# Designing a nanobody against a DUF4286 family protein

The nanobody covers a surface where helices lie beside β-strands on its target, a DUF4286 family protein from the Bacteroidota/Chlorobiota group. The helical side offers hydrophobic and charged side chains, and the strands present arginines, a valine and accessible backbone. All structures and binding effects described here come from computation, and none is a laboratory measurement.

Target sequence: MTIYEVTINIQQDAATEYEAWLREHIGQMLQLQGFLSATWTTAEEAEGGTVTHCVHYFLRDRDALQHYFLHHAEAMRQEGVRLFGGKFTATRRVLNVKEQW

Starting nanobody: EVQLAESGGGLVEPGGSLRLSCAASGRISFILSMGWGRQAPGKQRELVATIIGGSLTKYVDSVKGRFTISRDNAKNTVYLQMNSLKPEDTAVYYCNADALLESGRFEDSWGQGTQVTVSS

Structure prediction before any mutation:
């Protein structure tokens, strides 16, 4: 099982609108092949003028994530950039699940 | 890290052609996209052409029909064929790659740039 981690810092003046969009966006991601579930978190610490979101998408395997990048990722990322470009930053990481308890 | 090695820039007359190339190297697991941006003096860098997944191409309107991006997946090399060049195409052209590294991190990298000058 593979985790696709997306960490977003969004400017405060767009935070409410971004949250509503992100909720819808996560739902759309979970309809894609190989996406099993997602965990959506926010940071407790206040940073001057930004809100931090972190989404962990759980995928069946590494090949499912590669399929997402080949077939869907551009379209999914472009919507966020079109609507909120200049107001957010994002970092991405791939994690491999070693164990769950 | 991703290393990008650009070549093919130069001086050309209006209406002429140039072919840029860029090879990506490093500890790369998967290249999500490769592309070209350009920066004219006093202007912001703009993304000019992108190839995603090895086949899906996008262009800025000002170069459509004149520029063609292509990629050799076996060599991790992207090309920009620039035809019908105009003085307003004069800029430093930068190679871009968005890659997943073997470490599991993503890196959006830019090359050092190659000068393209269109002048008579």

Numbering runs sequentially along each chain and follows no antibody scheme. At the start, the binder's CDR1 lies against target R62, Q66, F69 and L70 on the helical side, and CDR2 meets target E74. CDR3 reaches from target F69 and R77 across to Y4, R92, R93 and V94 on the strands. Every substitution is made in the binder, and each design is compared with the best design so far.

Design 1. T to I at position 57, in CDR2, is predicted to be advantageous. Neither threonine nor isoleucine makes a steady contact with the target, so the contacts do not explain the gain. I57 is carried forward.

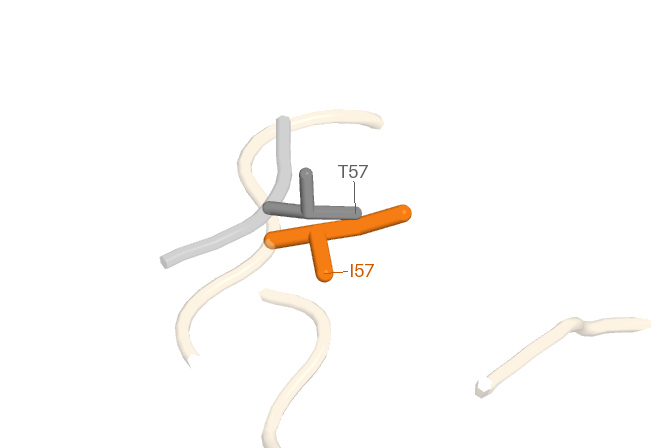
T to I at position 57, with no target residue near enough to draw; in the close-ups the old side chain is gray, the new one orange and target residues blue. These views use one predicted model apiece and draw its polar contacts as dashes; some don't hold up in repeat predictions, and the text doesn't count them.

Design 2. With D to N at position 98, in CDR3, predicted binding is sharply reduced. The aspartate forms a salt bridge with target R92, whereas the asparagine variant cannot be placed on the target with confidence. Asparagine has nearly the same shape but no charge, which suggests that the negative charge is what counts beside this arginine. D98 stays.

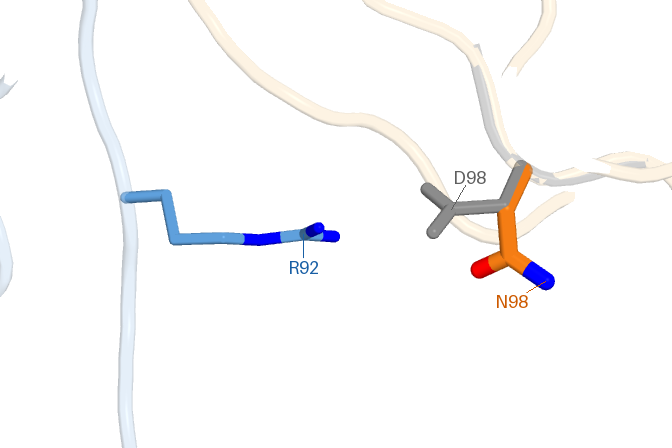
D to N at position 98, overlaid on the earlier design's pose, with target R92.

Design 3. G to I at position 104, in CDR3, is predicted to be severely damaging. The glycine makes a backbone-to-backbone hydrogen bond with target V94, and with isoleucine no reliable pose emerges. A bulky, branched side chain probably fits poorly where two main chains approach so closely. The glycine is kept.

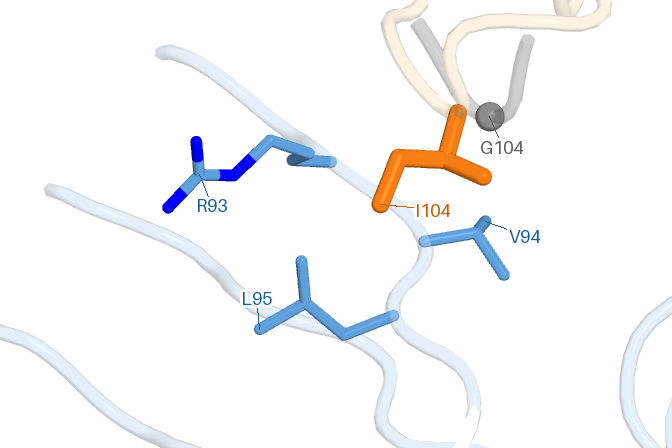
G to I at position 104, overlaid on the earlier design's pose, with target R93, V94 and L95.

Design 4. Predicted binding is improved by R to W at position 105, in CDR3. The arginine has no lasting contact, while the tryptophan lies against target R92 and R93. Binder F106 also gains a backbone hydrogen bond with target R92, although binder S29 loses its hydrogen bond to target R62. A broad aromatic ring suits arginine side chains, and removing a positive charge from their vicinity may help too. This becomes the best design so far.

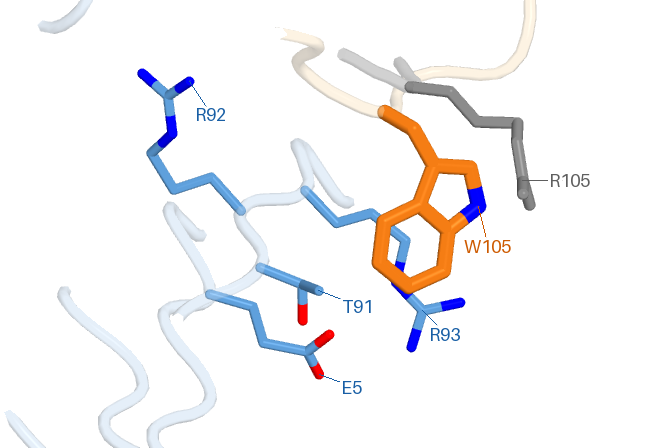
R to W at position 105, with target E5, T91, R92 and R93.

Design 5. G to A at position 104 is predicted to be damaging. Alanine preserves the backbone hydrogen bond with target V94 and adds packing against that valine, but the neighboring binder W105 loses touch with target R92. Even a methyl group seems to disturb how the loop sits, though at less cost than isoleucine. G104 remains.

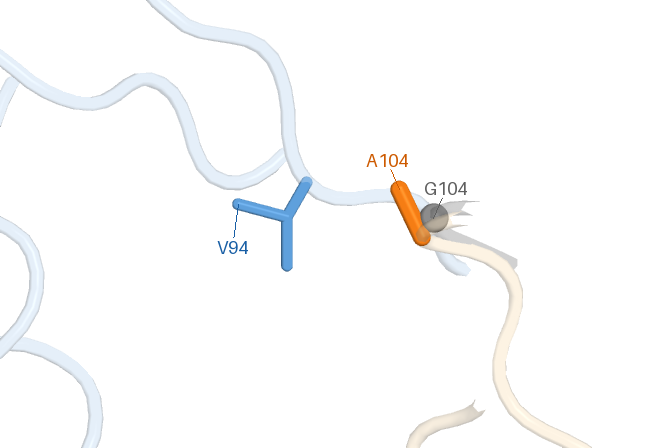
G to A at position 104, with target V94.

Design 6. After D to R at position 98, predicted binding is greatly reduced. In the best design so far, the aspartate forms salt bridges with both target R77 and R92; the arginine variant has no dependable pose. Placing a long, positive side chain beside two arginines probably turns attraction into repulsion, and the substitution is dropped.

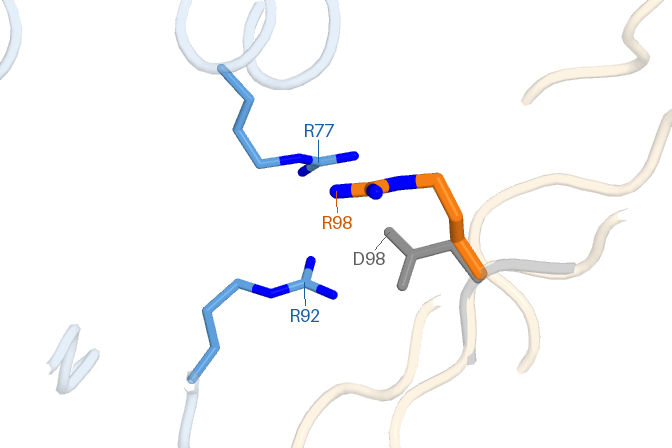
D to R at position 98, overlaid on the earlier design's pose, with target R77 and R92.

Design 7. F to L at position 30, in CDR1, is predicted to be tolerated. At this stage the phenylalanine packs only against target Q66, and leucine does the same. A smaller hydrophobic side chain apparently suffices for that one contact. With nothing gained, F30 is retained.

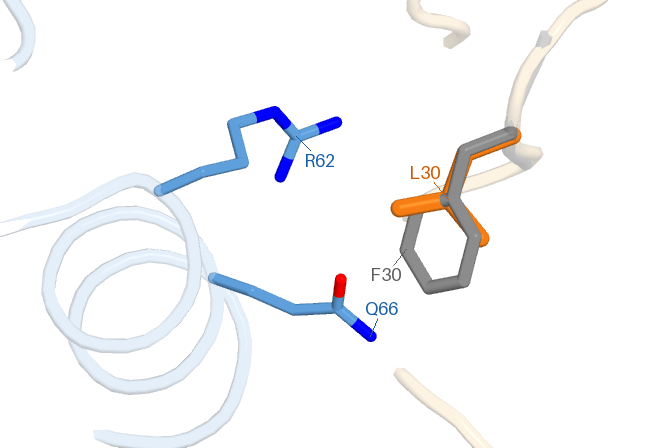
F to L at position 30, with target R62 and Q66.

Design 8. L to Y at position 32, in CDR1, is predicted to be highly advantageous. Leucine touches only target F69. Tyrosine keeps that contact, extends to target A73 and R77, and hydrogen-bonds to both the side chain and the backbone of target E74. Its ring and hydroxyl appear well matched to this partly hydrophobic, partly charged surface. Nearby, binder F30 gains packing against target F69 and L70, and binder G54 makes a backbone hydrogen bond with L70. Some strand contacts go: binder D98 and W105 leave target R92, and binder F106 leaves target Y4. The firmer seat on the helical side seems to outweigh those losses, and Y32 is carried forward.

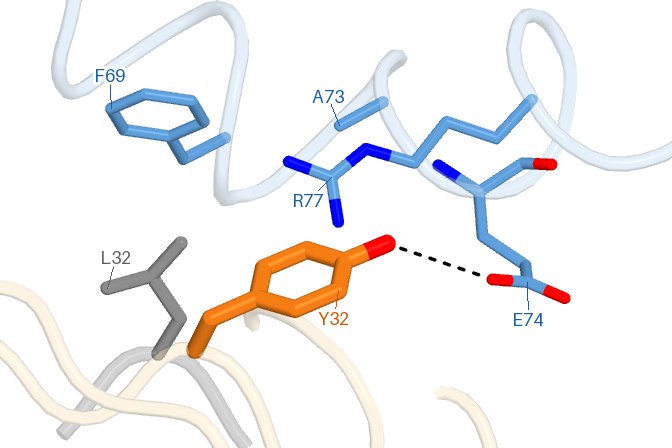
L to Y at position 32, with target F69, A73, E74 and R77.

Design 9. Predicted binding is essentially unchanged by L to I at position 56, in CDR2. Both isomers rest against target E74, so this contact seems indifferent to where the side chain branches. The best design so far keeps its leucine.

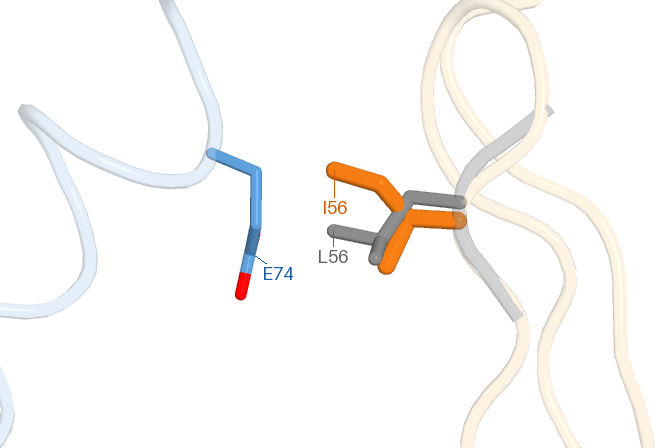
L to I at position 56, with target E74.

Design 10. D to K at position 108, in CDR3, is predicted to be tolerated. Neither residue engages the target steadily, which probably explains why reversing the charge matters so little here compared with position 98. The substitution is not adopted.

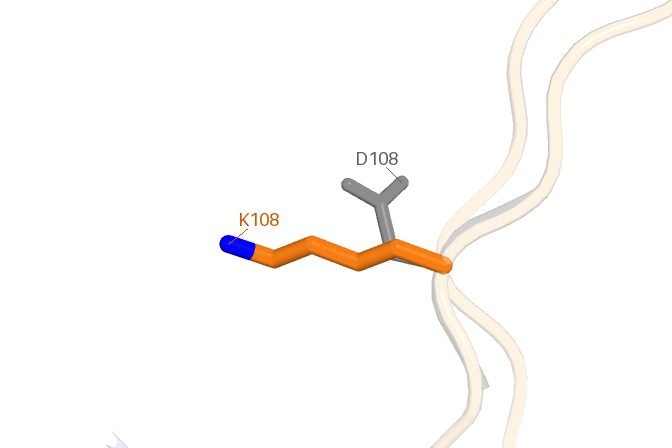
D to K at position 108, with no target residue near enough to draw.

Design 11. Together, F to L at position 30 and F to W at position 106 are predicted to be severely damaging. Beforehand, binder F30 packs against target Q66, F69 and L70, while F106 in CDR3 packs against target F69 and R92 and shares a backbone hydrogen bond with R92. The double variant cannot be confidently positioned. Tryptophan may be too large, leucine may now be too small, or both; this design cannot separate them. Both phenylalanines stay.

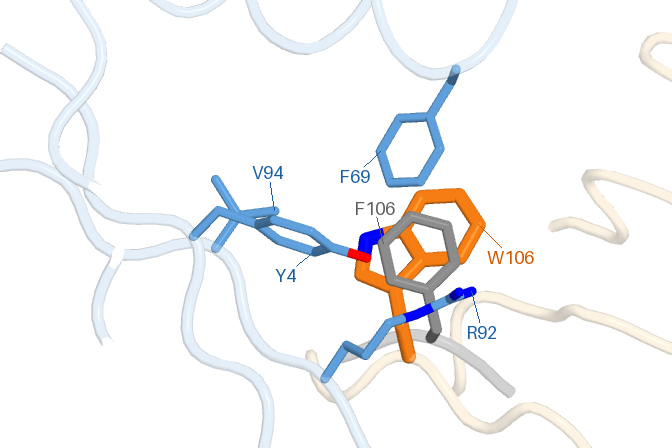
F to W at position 106, with target Y4, F69, R92 and V94.

Design 12. F to G at position 106 leaves predicted binding greatly reduced, and no trustworthy pose is found. Glycine removes the ring that spans target F69 on the helical side and R92 on the strands. It could still make the backbone hydrogen bond in principle, so the likely causes are lost packing and a more flexible loop. F106 is kept.

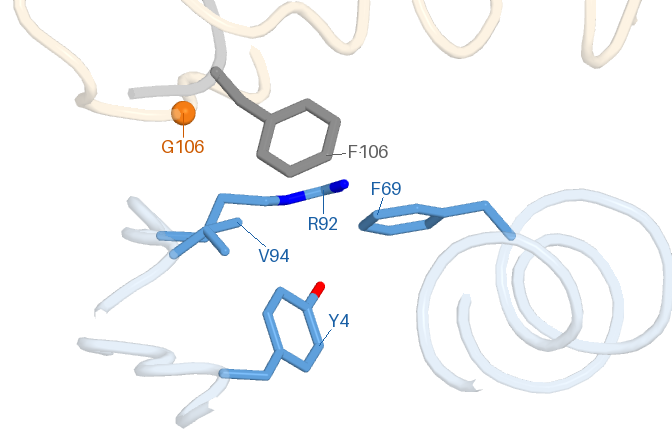
F to G at position 106, with target Y4, F69, R92 and V94.

Design 13. F to V at position 30 is predicted to be very damaging. Valine holds none of the phenylalanine's contacts with target Q66, F69 and L70, presumably because it is too short. Binder Y32 also loses its packing against target A73 and both hydrogen bonds to E74. On the strands, binder W105 gains target R92 and binder F106 gains target Y4 and R93, but these do not compensate. F30 appears to help seat Y32, and it stays.

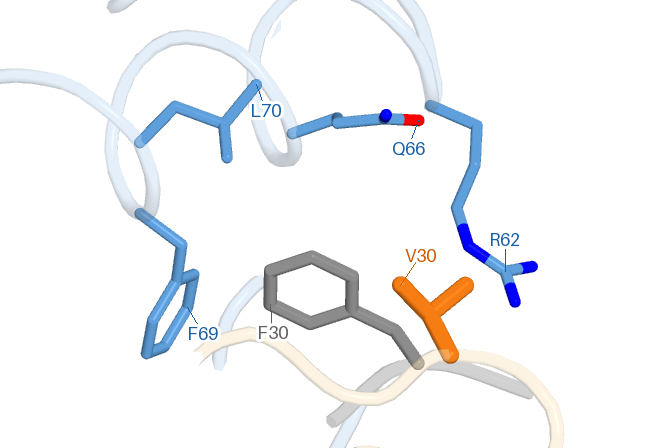
F to V at position 30, with target R62, Q66, F69 and L70.

Design 14. With G to A at position 53 and L to I at position 56, both in CDR2, predicted binding is improved. The glycine only grazes target F69 and L70, whereas alanine packs against L70, although binder G54 loses its backbone hydrogen bond to that residue. Position 56 still rests against target E74. Since I56 alone made no difference in design 9, the gain probably comes from the alanine's methyl group meeting the hydrophobic leucine, though A53 is not tested alone. Both substitutions are carried forward.

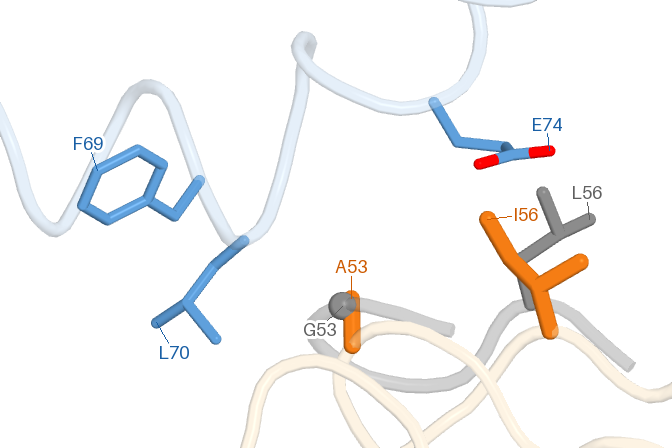
G to A at position 53 and L to I at position 56, with target F69, L70 and E74.

Design 15. F to L at position 30, made on this new background, is predicted to be damaging. Leucine keeps the contact with target Q66 but gives up F69 and L70. In design 7 the phenylalanine was not making those two contacts, which probably explains why the same substitution was tolerated then. F30 is retained.

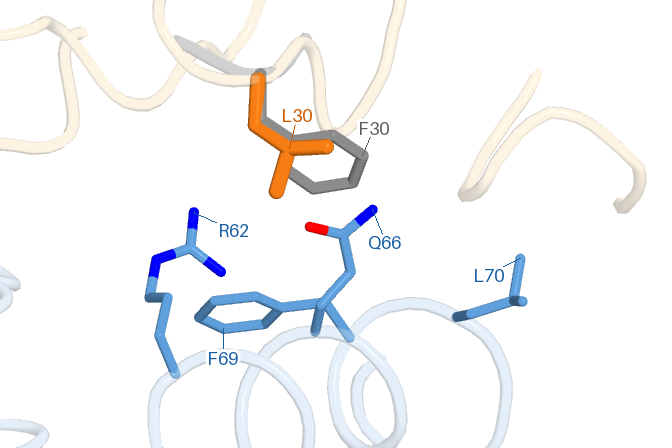
F to L at position 30, with target R62, Q66, F69 and L70.

Design 16. Predicted binding is strongly reduced by F to Y at position 30 combined with D to Q at position 98. Tyrosine packs against target Q66 and hydrogen-bonds to it, but no longer contacts F69 or L70. Glutamine only brushes target R77, where aspartate formed a salt bridge, and binder A53 loses target L70. Both the lost hydrophobic packing and the lost charge could contribute, so neither substitution can be singled out. Neither is kept.

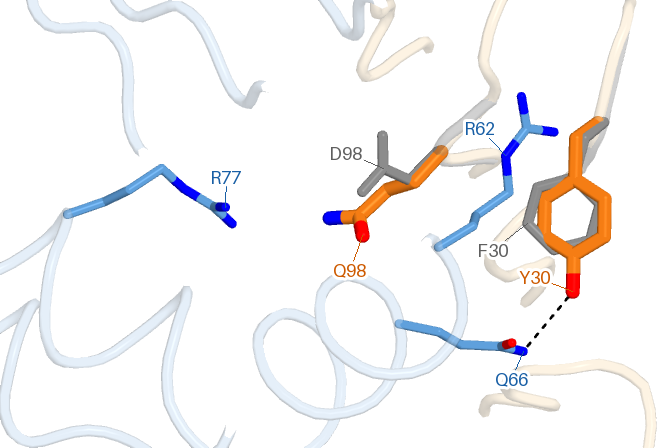
F to Y at position 30 and D to Q at position 98, with the old binder overlaid on the new pose, showing target R62, Q66 and R77.

Design 17. Y to T at position 32 is predicted to be highly damaging. Threonine touches target F69 but loses A73, R77 and both hydrogen bonds to E74, and binder F30 slips off F69. The three strand contacts given up in design 8 return without making up the loss. A hydroxyl seems of little use here without a long ring to carry it to target E74. Y32 stays.

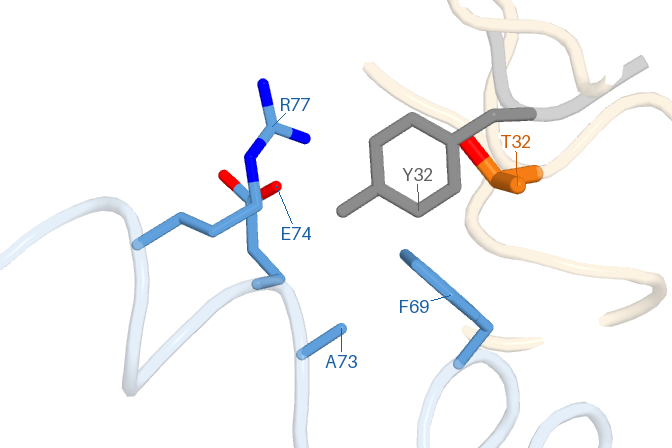
Y to T at position 32, with target F69, A73, E74 and R77.

The best design overall is design 14, which carries Y32, A53, I56, I57 and W105. Its predicted binding is greatly improved over the starting nanobody, and its interface is modelled with confidence.

Final nanobody: EVQLAESGGGLVEPGGSLRLSCAASGRISFIYSMGWGRQAPGKQRELVATIIAGSIIKYVDSVKGRFTISRDNAKNTVYLQMNSLKPEDTAVYYCNADALLESGWFEDSWGQGTQVTVSS

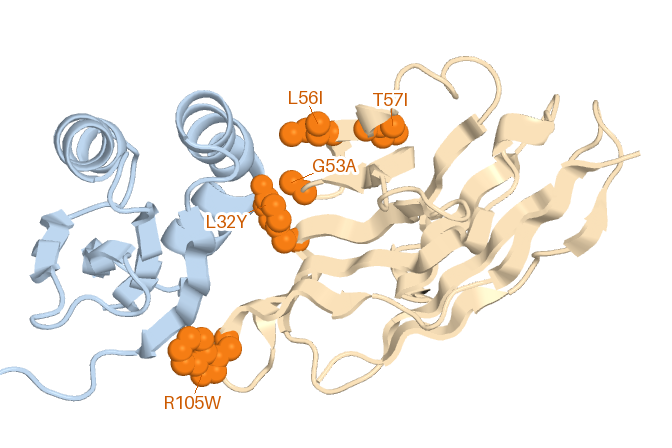
The final complex, with the target pale blue, the binder pale orange and side chains that differ from the start as orange spheres.

On the helical side, the predictions favor two aromatic binder residues: tyrosine at position 32, long enough to pack along target F69, A73 and R77 and hydrogen-bond to E74, and phenylalanine at 30, covering target Q66, F69 and L70. Alanine at 53 adds a small hydrophobic contact with target L70. Binder I52 and either leucine or isoleucine at 56 flank target E74, while binder K58 pairs with its charge; positions 52 and 58 are never varied.

In CDR3, the predictions favor aspartate at 98 opposite target R77, glycine at 104 for the close backbone approach to target V94, tryptophan at 105 against target R93, and phenylalanine at 106 between target F69 and R92. The unvaried binder L100 also packs against target V94. The changes to avoid, by these predictions, are removing or reversing the charge at 98, adding a side chain at 104, shrinking the residues at 30, 32 or 106, and gaining strand contacts at the expense of those on the helical side.